Minibinder design against a Flavobacteriaceae DUF4251 protein

A leucine on a surface loop lay at the center of the site on the target, a DUF4251 domain-containing protein from Flavobacteriaceae. The starting design, a 72-residue minibinder, met it with its first and third helices, which also reached neighboring loops and strands. All structures and binding effects described here were computed, and none was tested experimentally.

Target sequence: MKTLLKYLPLISLALLIGCSSSQNKKFTAQQLEELDALIEAKSFEFVANWARPLTTSAFNQIATAGLLLPGSTPNNIDLTGNANYFRMVGDSVYAYFPYYGERQMGAVYPGTDNSIHFQGIPDDFSMERNEKGYKFSFTINDRTETYQVNAQWFPSKTGNININSSQRFPIAYSGRIDTFEPKQ

Starting binder sequence: EEELEESERELREIRENMEFMIENVEFLYGEEDPRHIALERLSREVSESESLEEYRERYDRQVEFYREVLSQ

In silico complex, binder last:
Amino acid sequence: MKTLLKYLPLISLALLIGCSSSQNKKFTAQQLEELDALIEAKSFEFVANWARPLTTSAFNQIATAGLLLPGSTPNNIDLTGNANYFRMVGDSVYAYFPYYGERQMGAVYPGTDNSIHFQGIPDDFSMERNEKGYKFSFTINDRTETYQVNAQWFPSKTGNININSSQRFPIAYSGRIDTFEPKQ
Amino acid sequence: EEELEESERELREIRENMEFMIENVEFLYGEEDPRHIALERLSREVSESESLEEYRERYDRQVEFYREVLSQ
Repeated sequence: MKTLLKYLPLISLALLIGCSSSQNKKFTAQQLEELDALIEAKSFEFVANWARPLTTSAFNQIATAGLLLPGSTPNNIDLTGNANYFRMVGDSVYAYFPYYGERQMGAVYPGTDNSIHFQGIPDDFSMERNEKGYKFSFTINDRTETYQVNAQWFPSKTGNININSSQRFPIAYSGRIDTFEPKQ
Repeated sequence: EEELEESERELREIRENMEFMIENVEFLYGEEDPRHIALERLSREVSESESLEEYRERYDRQVEFYREVLSQ
């Protein structure tokens, strides 16, 4: 009995290592069912923890000149403290994300509001469900900008959103998805 | 010394960005898609660069290819 107690930390470490290596896509049926319920309710919100802009070599040189917060890199920006969302409510989608990256029109590197913001009923919406979760694809117009959106929702309640536009370089966001209770 | 550290950071960021682009195209279109295969080839060509200037130029071409792929 006493010898077994000496190995408890090693057993715990092995479990942690095992959990990390199980990233190879073995979600349980219950995890998938919970994700199904979340998506089918059509009332959910994604909040990004990270932004991943597509960066040119010129952008990388400027960003690495020493202006990043600890833990942020030019291609992986911590969004802690920055309000953002993607929501689906019924057939409508809503999004607000801070944007980092280059613009097609030769825009000056910003001190200005460059947020991605859209709302409405998306065009060409498609959804695919598989063992890894859900893949959403749609386009949506917001005044003068058309967004092409591709999202992946995992049974772990995490996800990625890729947003492309004719006016800016593509950007991806990663974070969490959960139920959303709209207005009262 | 400061220049050397900045160059090393830049190259690390470029490599991470190339890996991300490849993973994202694989997610969107699948492993066997010609666009994914082409992107992998471009990434190898970037990695074979012999100078920082060549690395940057080839990387920027890969970035442009990736943008075009996502616009489809």

That leucine, target Leu54, touched binder Met21, Val63, Tyr66 and Arg67. Helix 1 of the binder ran from target Pro74 and Asn75 to the strands carrying Lys135 and Gln152, while helix 3 ran from target Ser57 to Pro170. Each variant was made from and compared with the template, meaning the best design up to that point.

The mutation p.Asn17Arg scored below the starting design. Binder Asn17, in helix 1, had hydrogen-bonded to target Thr55 and rested against Asn75. With arginine there, the binder could not be placed reliably. A short amide probably fitted between these two target loops better than a long, charged side chain.

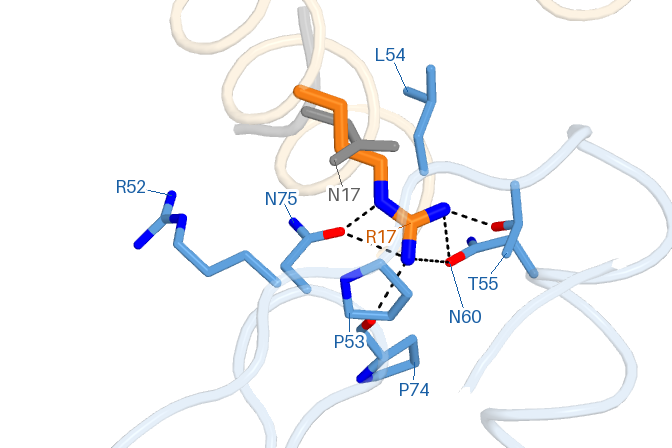
The p.Asn17Arg site, with the old side chain in gray, the new one in orange, and target residues including Leu54, Thr55 and Asn75 in blue. Here and below, any dashes link polar atoms that lie close in one sampled model; the discussion ignores those that don't recur across predictions.

Near the end of helix 3, p.Leu70Pro was expected to reduce affinity. Binder Leu70 had lain against target Pro170 and hydrogen-bonded through its backbone to Asn164, and the variant gave no dependable complex. Proline lacks the amide hydrogen that a helix uses, so it may have distorted the backbone as well as removing the leucine's packing.

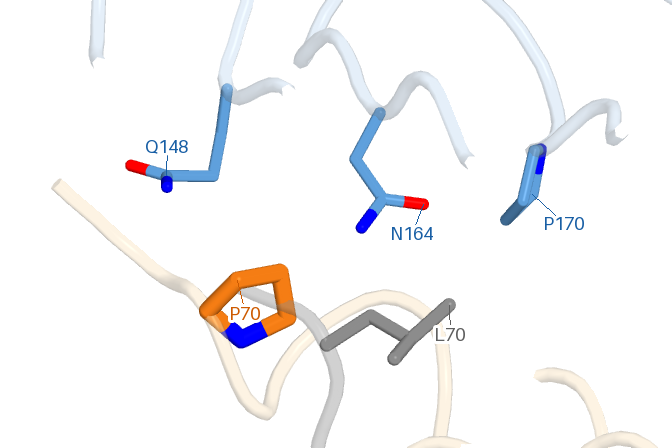
The p.Leu70Pro site beside target Gln148, Asn164 and Pro170.

Together, p.Glu1Met, p.Arg9Glu and p.Asp60Glu brought a predicted loss. Binder Glu1 at the terminus and Arg9 in helix 1 had made no steady contact, whereas Asp60 in helix 3 had hydrogen-bonded to both the backbone and side chain of target Ser57. The variant's binding mode was uncertain. Glutamate's extra methylene could have spoiled the fit at position 60, but the three effects were not separated.

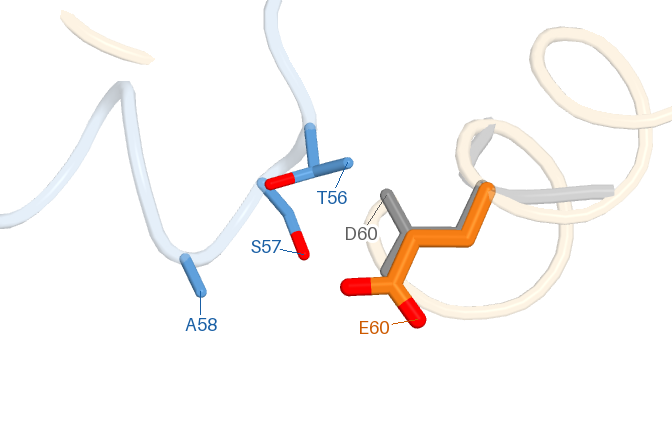
The p.Asp60Glu site near target Thr56, Ser57 and Ala58, with the variant laid onto the earlier design's pose.

A variant combining p.Glu16Val, p.Phe20Met and p.Phe27Tyr in helix 1 underperformed in silico. Binder Glu16 had made a backbone hydrogen bond to target Arg52, Phe20 had covered target Arg52 and Ala172, and Phe27 had leaned on target Lys135 and Gln152. With all three changed and no convincing complex to inspect, the loss could not be assigned to any one.

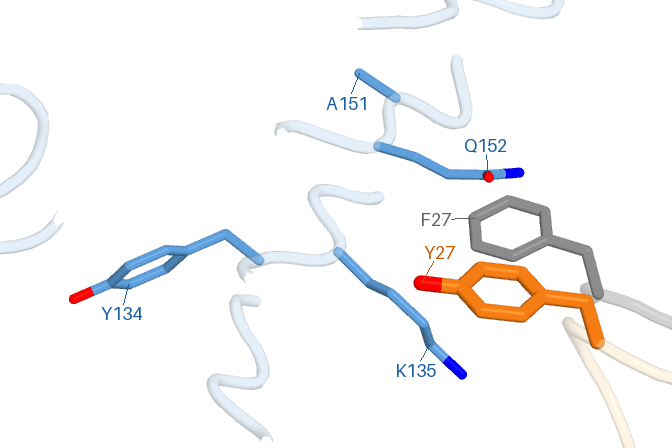
The p.Phe27Tyr site among target Tyr134, Lys135, Ala151 and Gln152.

The mutation p.Asn17His scored far below the template. No reliable arrangement replaced the one in which the asparagine had met target Thr55 and Asn75. Histidine can also donate and accept hydrogen bonds, so the result suggested that the amide's size and geometry mattered beyond its polarity.

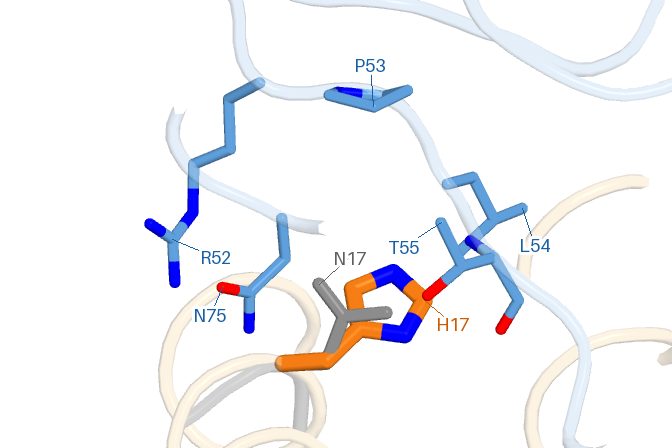
The p.Asn17His variant laid onto the earlier design's pose, near target Leu54, Thr55 and Asn75.

One turn earlier in helix 1, p.Glu13Ile was expected to enhance affinity greatly. Binder Glu13 had touched target Pro74 and hydrogen-bonded to Asn75. Isoleucine gave up those hydrogen bonds and nestled against target Asn60, Pro74 and Asn75. Elsewhere, binder Arg9 gained packing against target Thr64 and a hydrogen bond to its backbone, and binder Glu16 gained a hydrogen bond to target Asn75. A branched hydrocarbon probably suited the surface around the proline better than a carboxylate, which is costly to remove from water. This variant became the template.

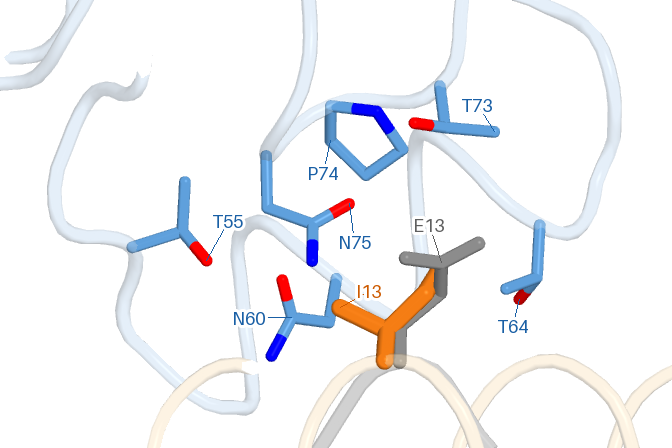
The p.Glu13Ile site with target Asn60, Thr64, Pro74 and Asn75.

At the far end of that helix, p.Leu28Asp produced a large predicted loss. Binder Leu28 had contacted target Asn150, with its backbone hydrogen-bonded to Lys135. Although aspartate might in principle pair with that lysine, the variant found no well-defined position on the target. The strand surface apparently favored a longer, nonpolar side chain.

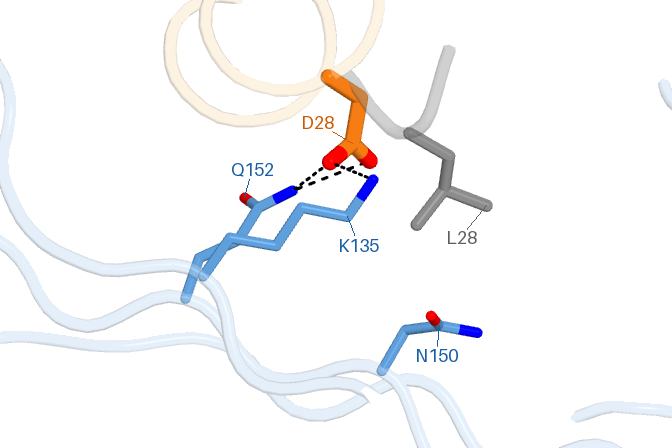
The p.Leu28Asp site facing target Lys135, Asn150 and Gln152.

At the same position, p.Leu28Met was predicted to be harmless, scoring about level with the template. Methionine preserved both the contact with target Asn150 and the backbone hydrogen bond to Lys135, as might be expected of a similarly sized nonpolar residue. Binder Arg9 lost its packing against target Thr64. The template stayed unchanged.

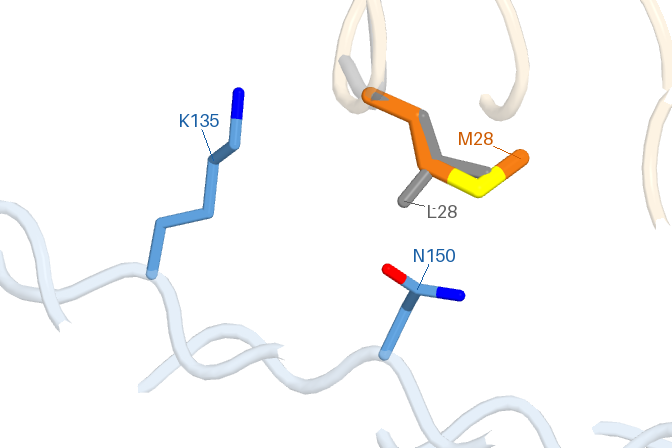
The p.Leu28Met site at target Lys135 and Asn150, with the old binder laid onto the new pose.

In helix 3, p.Tyr59Lys was predicted to be very harmful. Binder Tyr59 had hydrogen-bonded to the backbone of target Thr55 while lying along Thr56 and Ser57. The lysine variant could not be positioned with confidence. A flexible amine-tipped chain was probably a poor substitute for a rigid ring that both covered the loop and presented a hydroxyl to it.

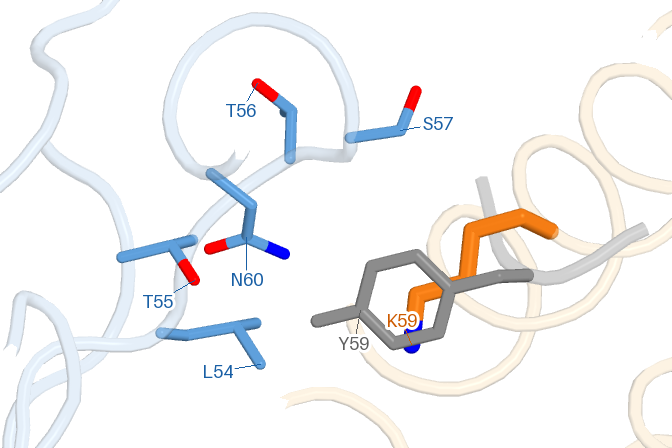
The p.Tyr59Lys variant laid onto the earlier design's pose, beside target Thr55, Thr56 and Ser57.

The combination of p.Phe20Arg, p.Leu28Met and p.Tyr55Arg outperformed the template in silico. Binder Phe20 had rested on target Arg52 and Ala172. Arginine kept the contact with target Arg52, despite their like charges, and added hydrogen bonds to Asn76 and the backbone of Asn75. Binder Met28 made the leucine's contacts, and position 55 made no steady contact before or after. Binder Glu6 also reached target Thr64 and Ala65, and binder Glu10 reached Thr64. The new hydrogen bonds offered a plausible explanation, since p.Leu28Met alone had been neutral, but the two arginine mutations were not tested apart. All three mutations entered the template.

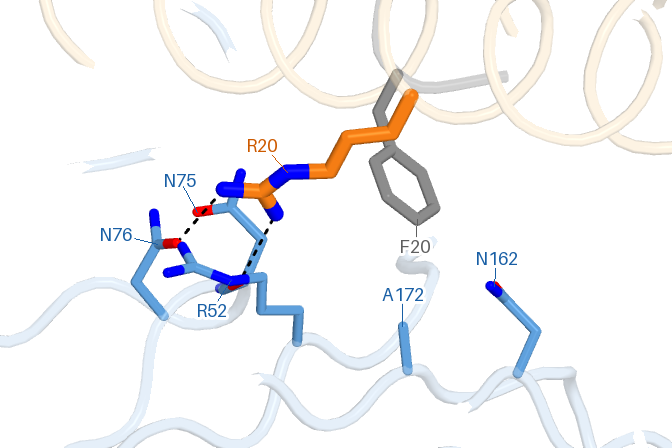
The p.Phe20Arg site with target Arg52, Asn75, Asn76 and Ala172.

Against this template, p.Phe27Thr was expected to reduce affinity sharply. Binder Phe27 had spread over target Lys135, Ala151 and Gln152. Threonine kept the backbone hydrogen bond to Lys135, still touched Lys135 and Gln152, and added a hydrogen bond to Gln152, but no longer reached Ala151. Binder Ile13 gained a backbone hydrogen bond to target Asn75, while binder Glu10 left target Thr64. The added hydrogen bonds apparently could not replace the ring's broad coverage of the strands.

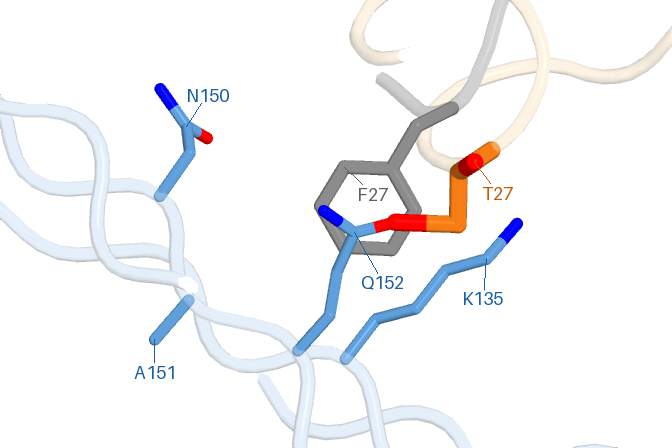
The p.Phe27Thr site over target Lys135, Asn150, Ala151 and Gln152.

A large predicted loss followed p.Asn17Tyr. In the template, binder Asn17 had touched target Leu54 and Asn75 and hydrogen-bonded to Thr55 and Asn75. Tyrosine, like arginine and histidine, left the complex unresolved. All three are larger than asparagine, consistent with a confined space that favored a small amide bridging the two loops.

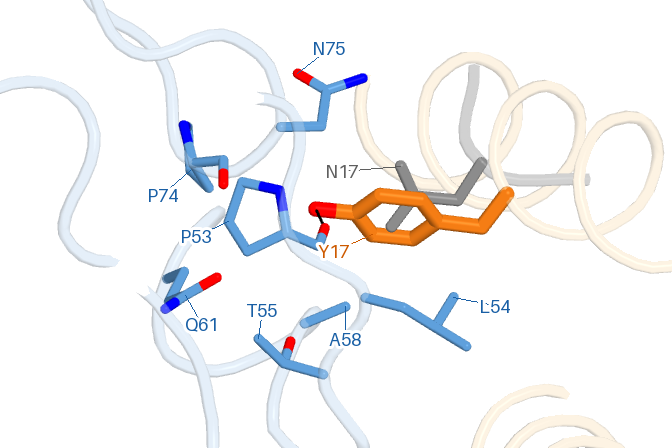
The p.Asn17Tyr site among target Leu54, Thr55, Pro74 and Asn75.

The p.Arg20Trp variant scored below the template. Tryptophan lay against target Arg52 and Ala172, as the original phenylalanine had, and lacked the arginine's hydrogen bonds to Asn75 and Asn76. Binder Glu6 and Glu10 also lost their contacts around target Thr64. This single change supported the inference that polar bonds to the loop were worth more here than aromatic packing.

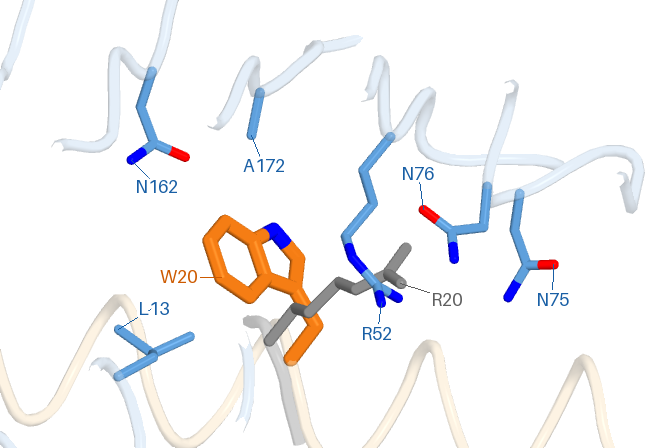
The p.Arg20Trp site near target Arg52, Asn75, Asn76 and Ala172.

In helix 3, p.Tyr66Gln underperformed in silico by a wide margin. Binder Tyr66 had spanned target Leu54 and Pro170, whereas glutamine reached only Leu54. The distant contacts of binder Glu6 and Glu10 disappeared as well. The ring probably covered two nonpolar target side chains in a way that a narrow, polar one could not.

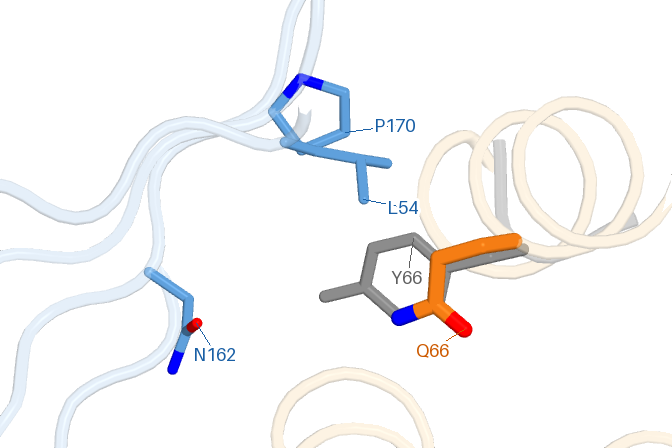
The p.Tyr66Gln site with target Leu54, Asn162 and Pro170.

The mutation p.Tyr66Phe was predicted to be strongly harmful. It removed only a hydroxyl, yet no trustworthy complex emerged. The tyrosine had packed against target Leu54 and Pro170 without any steady hydrogen bond to the target, so the contacts did not explain this result.

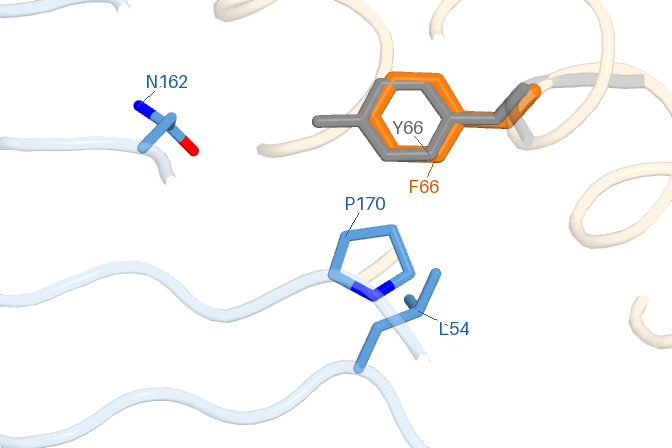
The p.Tyr66Phe variant laid onto the earlier design's pose, by target Leu54, Asn162 and Pro170.

On its own, p.Arg9Glu in helix 1 gave a predicted gain. Binder Arg9 had touched target Thr64 and hydrogen-bonded to its backbone, and glutamate retained only the packing. Binder Glu6 lost contact with target Ala65, and binder Glu10 with target Thr64. These losses did not account for the improvement, though the reversed charge may have contributed. The result also hinted that p.Arg9Glu had not caused the earlier loss alongside p.Glu1Met and p.Asp60Glu, although the template had since changed. The mutation was kept.

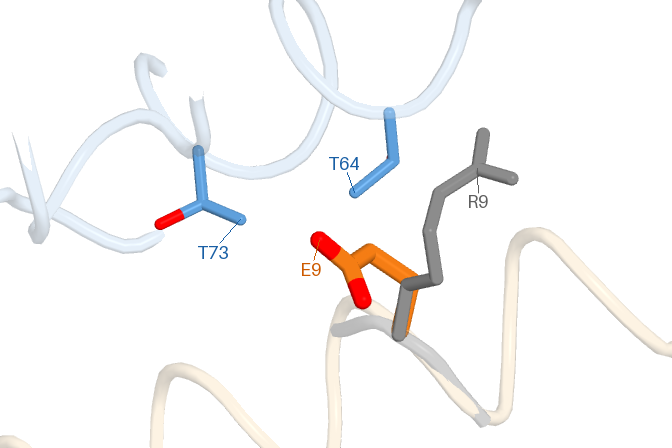
The p.Arg9Glu site beside target Thr64 and Thr73.

That variant was the best design overall, carrying p.Arg9Glu, p.Glu13Ile, p.Phe20Arg, p.Leu28Met and p.Tyr55Arg. It scored far above the starting design, and its interface was predicted with confidence.

Final binder sequence: EEELEESEEELRIIRENMERMIENVEFMYGEEDPRHIALERLSREVSESESLEERRERYDRQVEFYREVLSQ

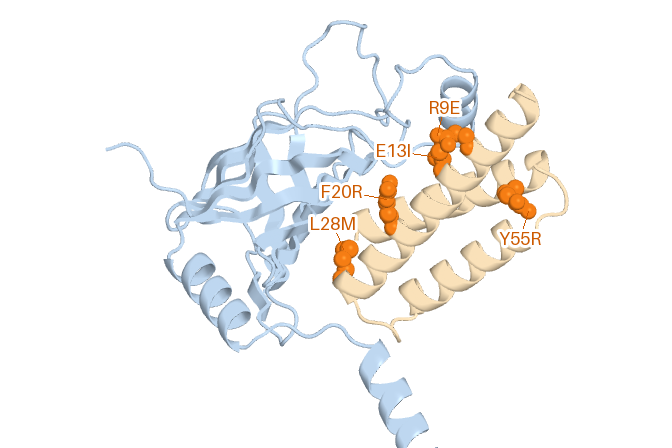
The whole final complex, with the target in pale blue, the binder in pale orange, and side chains that differ from the start as orange spheres.

Along binder helix 1, the predictions favored a branched nonpolar residue at position 13 against target Pro74, the one large gain from a single mutation. They favored asparagine at 17 between target Thr55 and Asn75, and arginine at 20 reaching target Asn75 and Asn76. Over the target's strands, they preferred phenylalanine at binder position 27 and either leucine or methionine at 28. Glutamate scored above arginine at position 9 for reasons that remained unclear.

Along binder helix 3, the predictions favored tyrosine at 59 on the target's Thr55 to Ser57 loop, tyrosine at 66 across target Leu54 and Pro170, and leucine at 70. Support for binder Asp60 came only from a combined variant, and binder Met21, Asn24, Arg56, Val63 and Arg67 held contacts but were never varied. The changes to avoid, as modeled, were larger residues at 17, aspartate at 28, proline at 70, loss of the rings at 27, 59 or 66, and even removal of the hydroxyl at 66.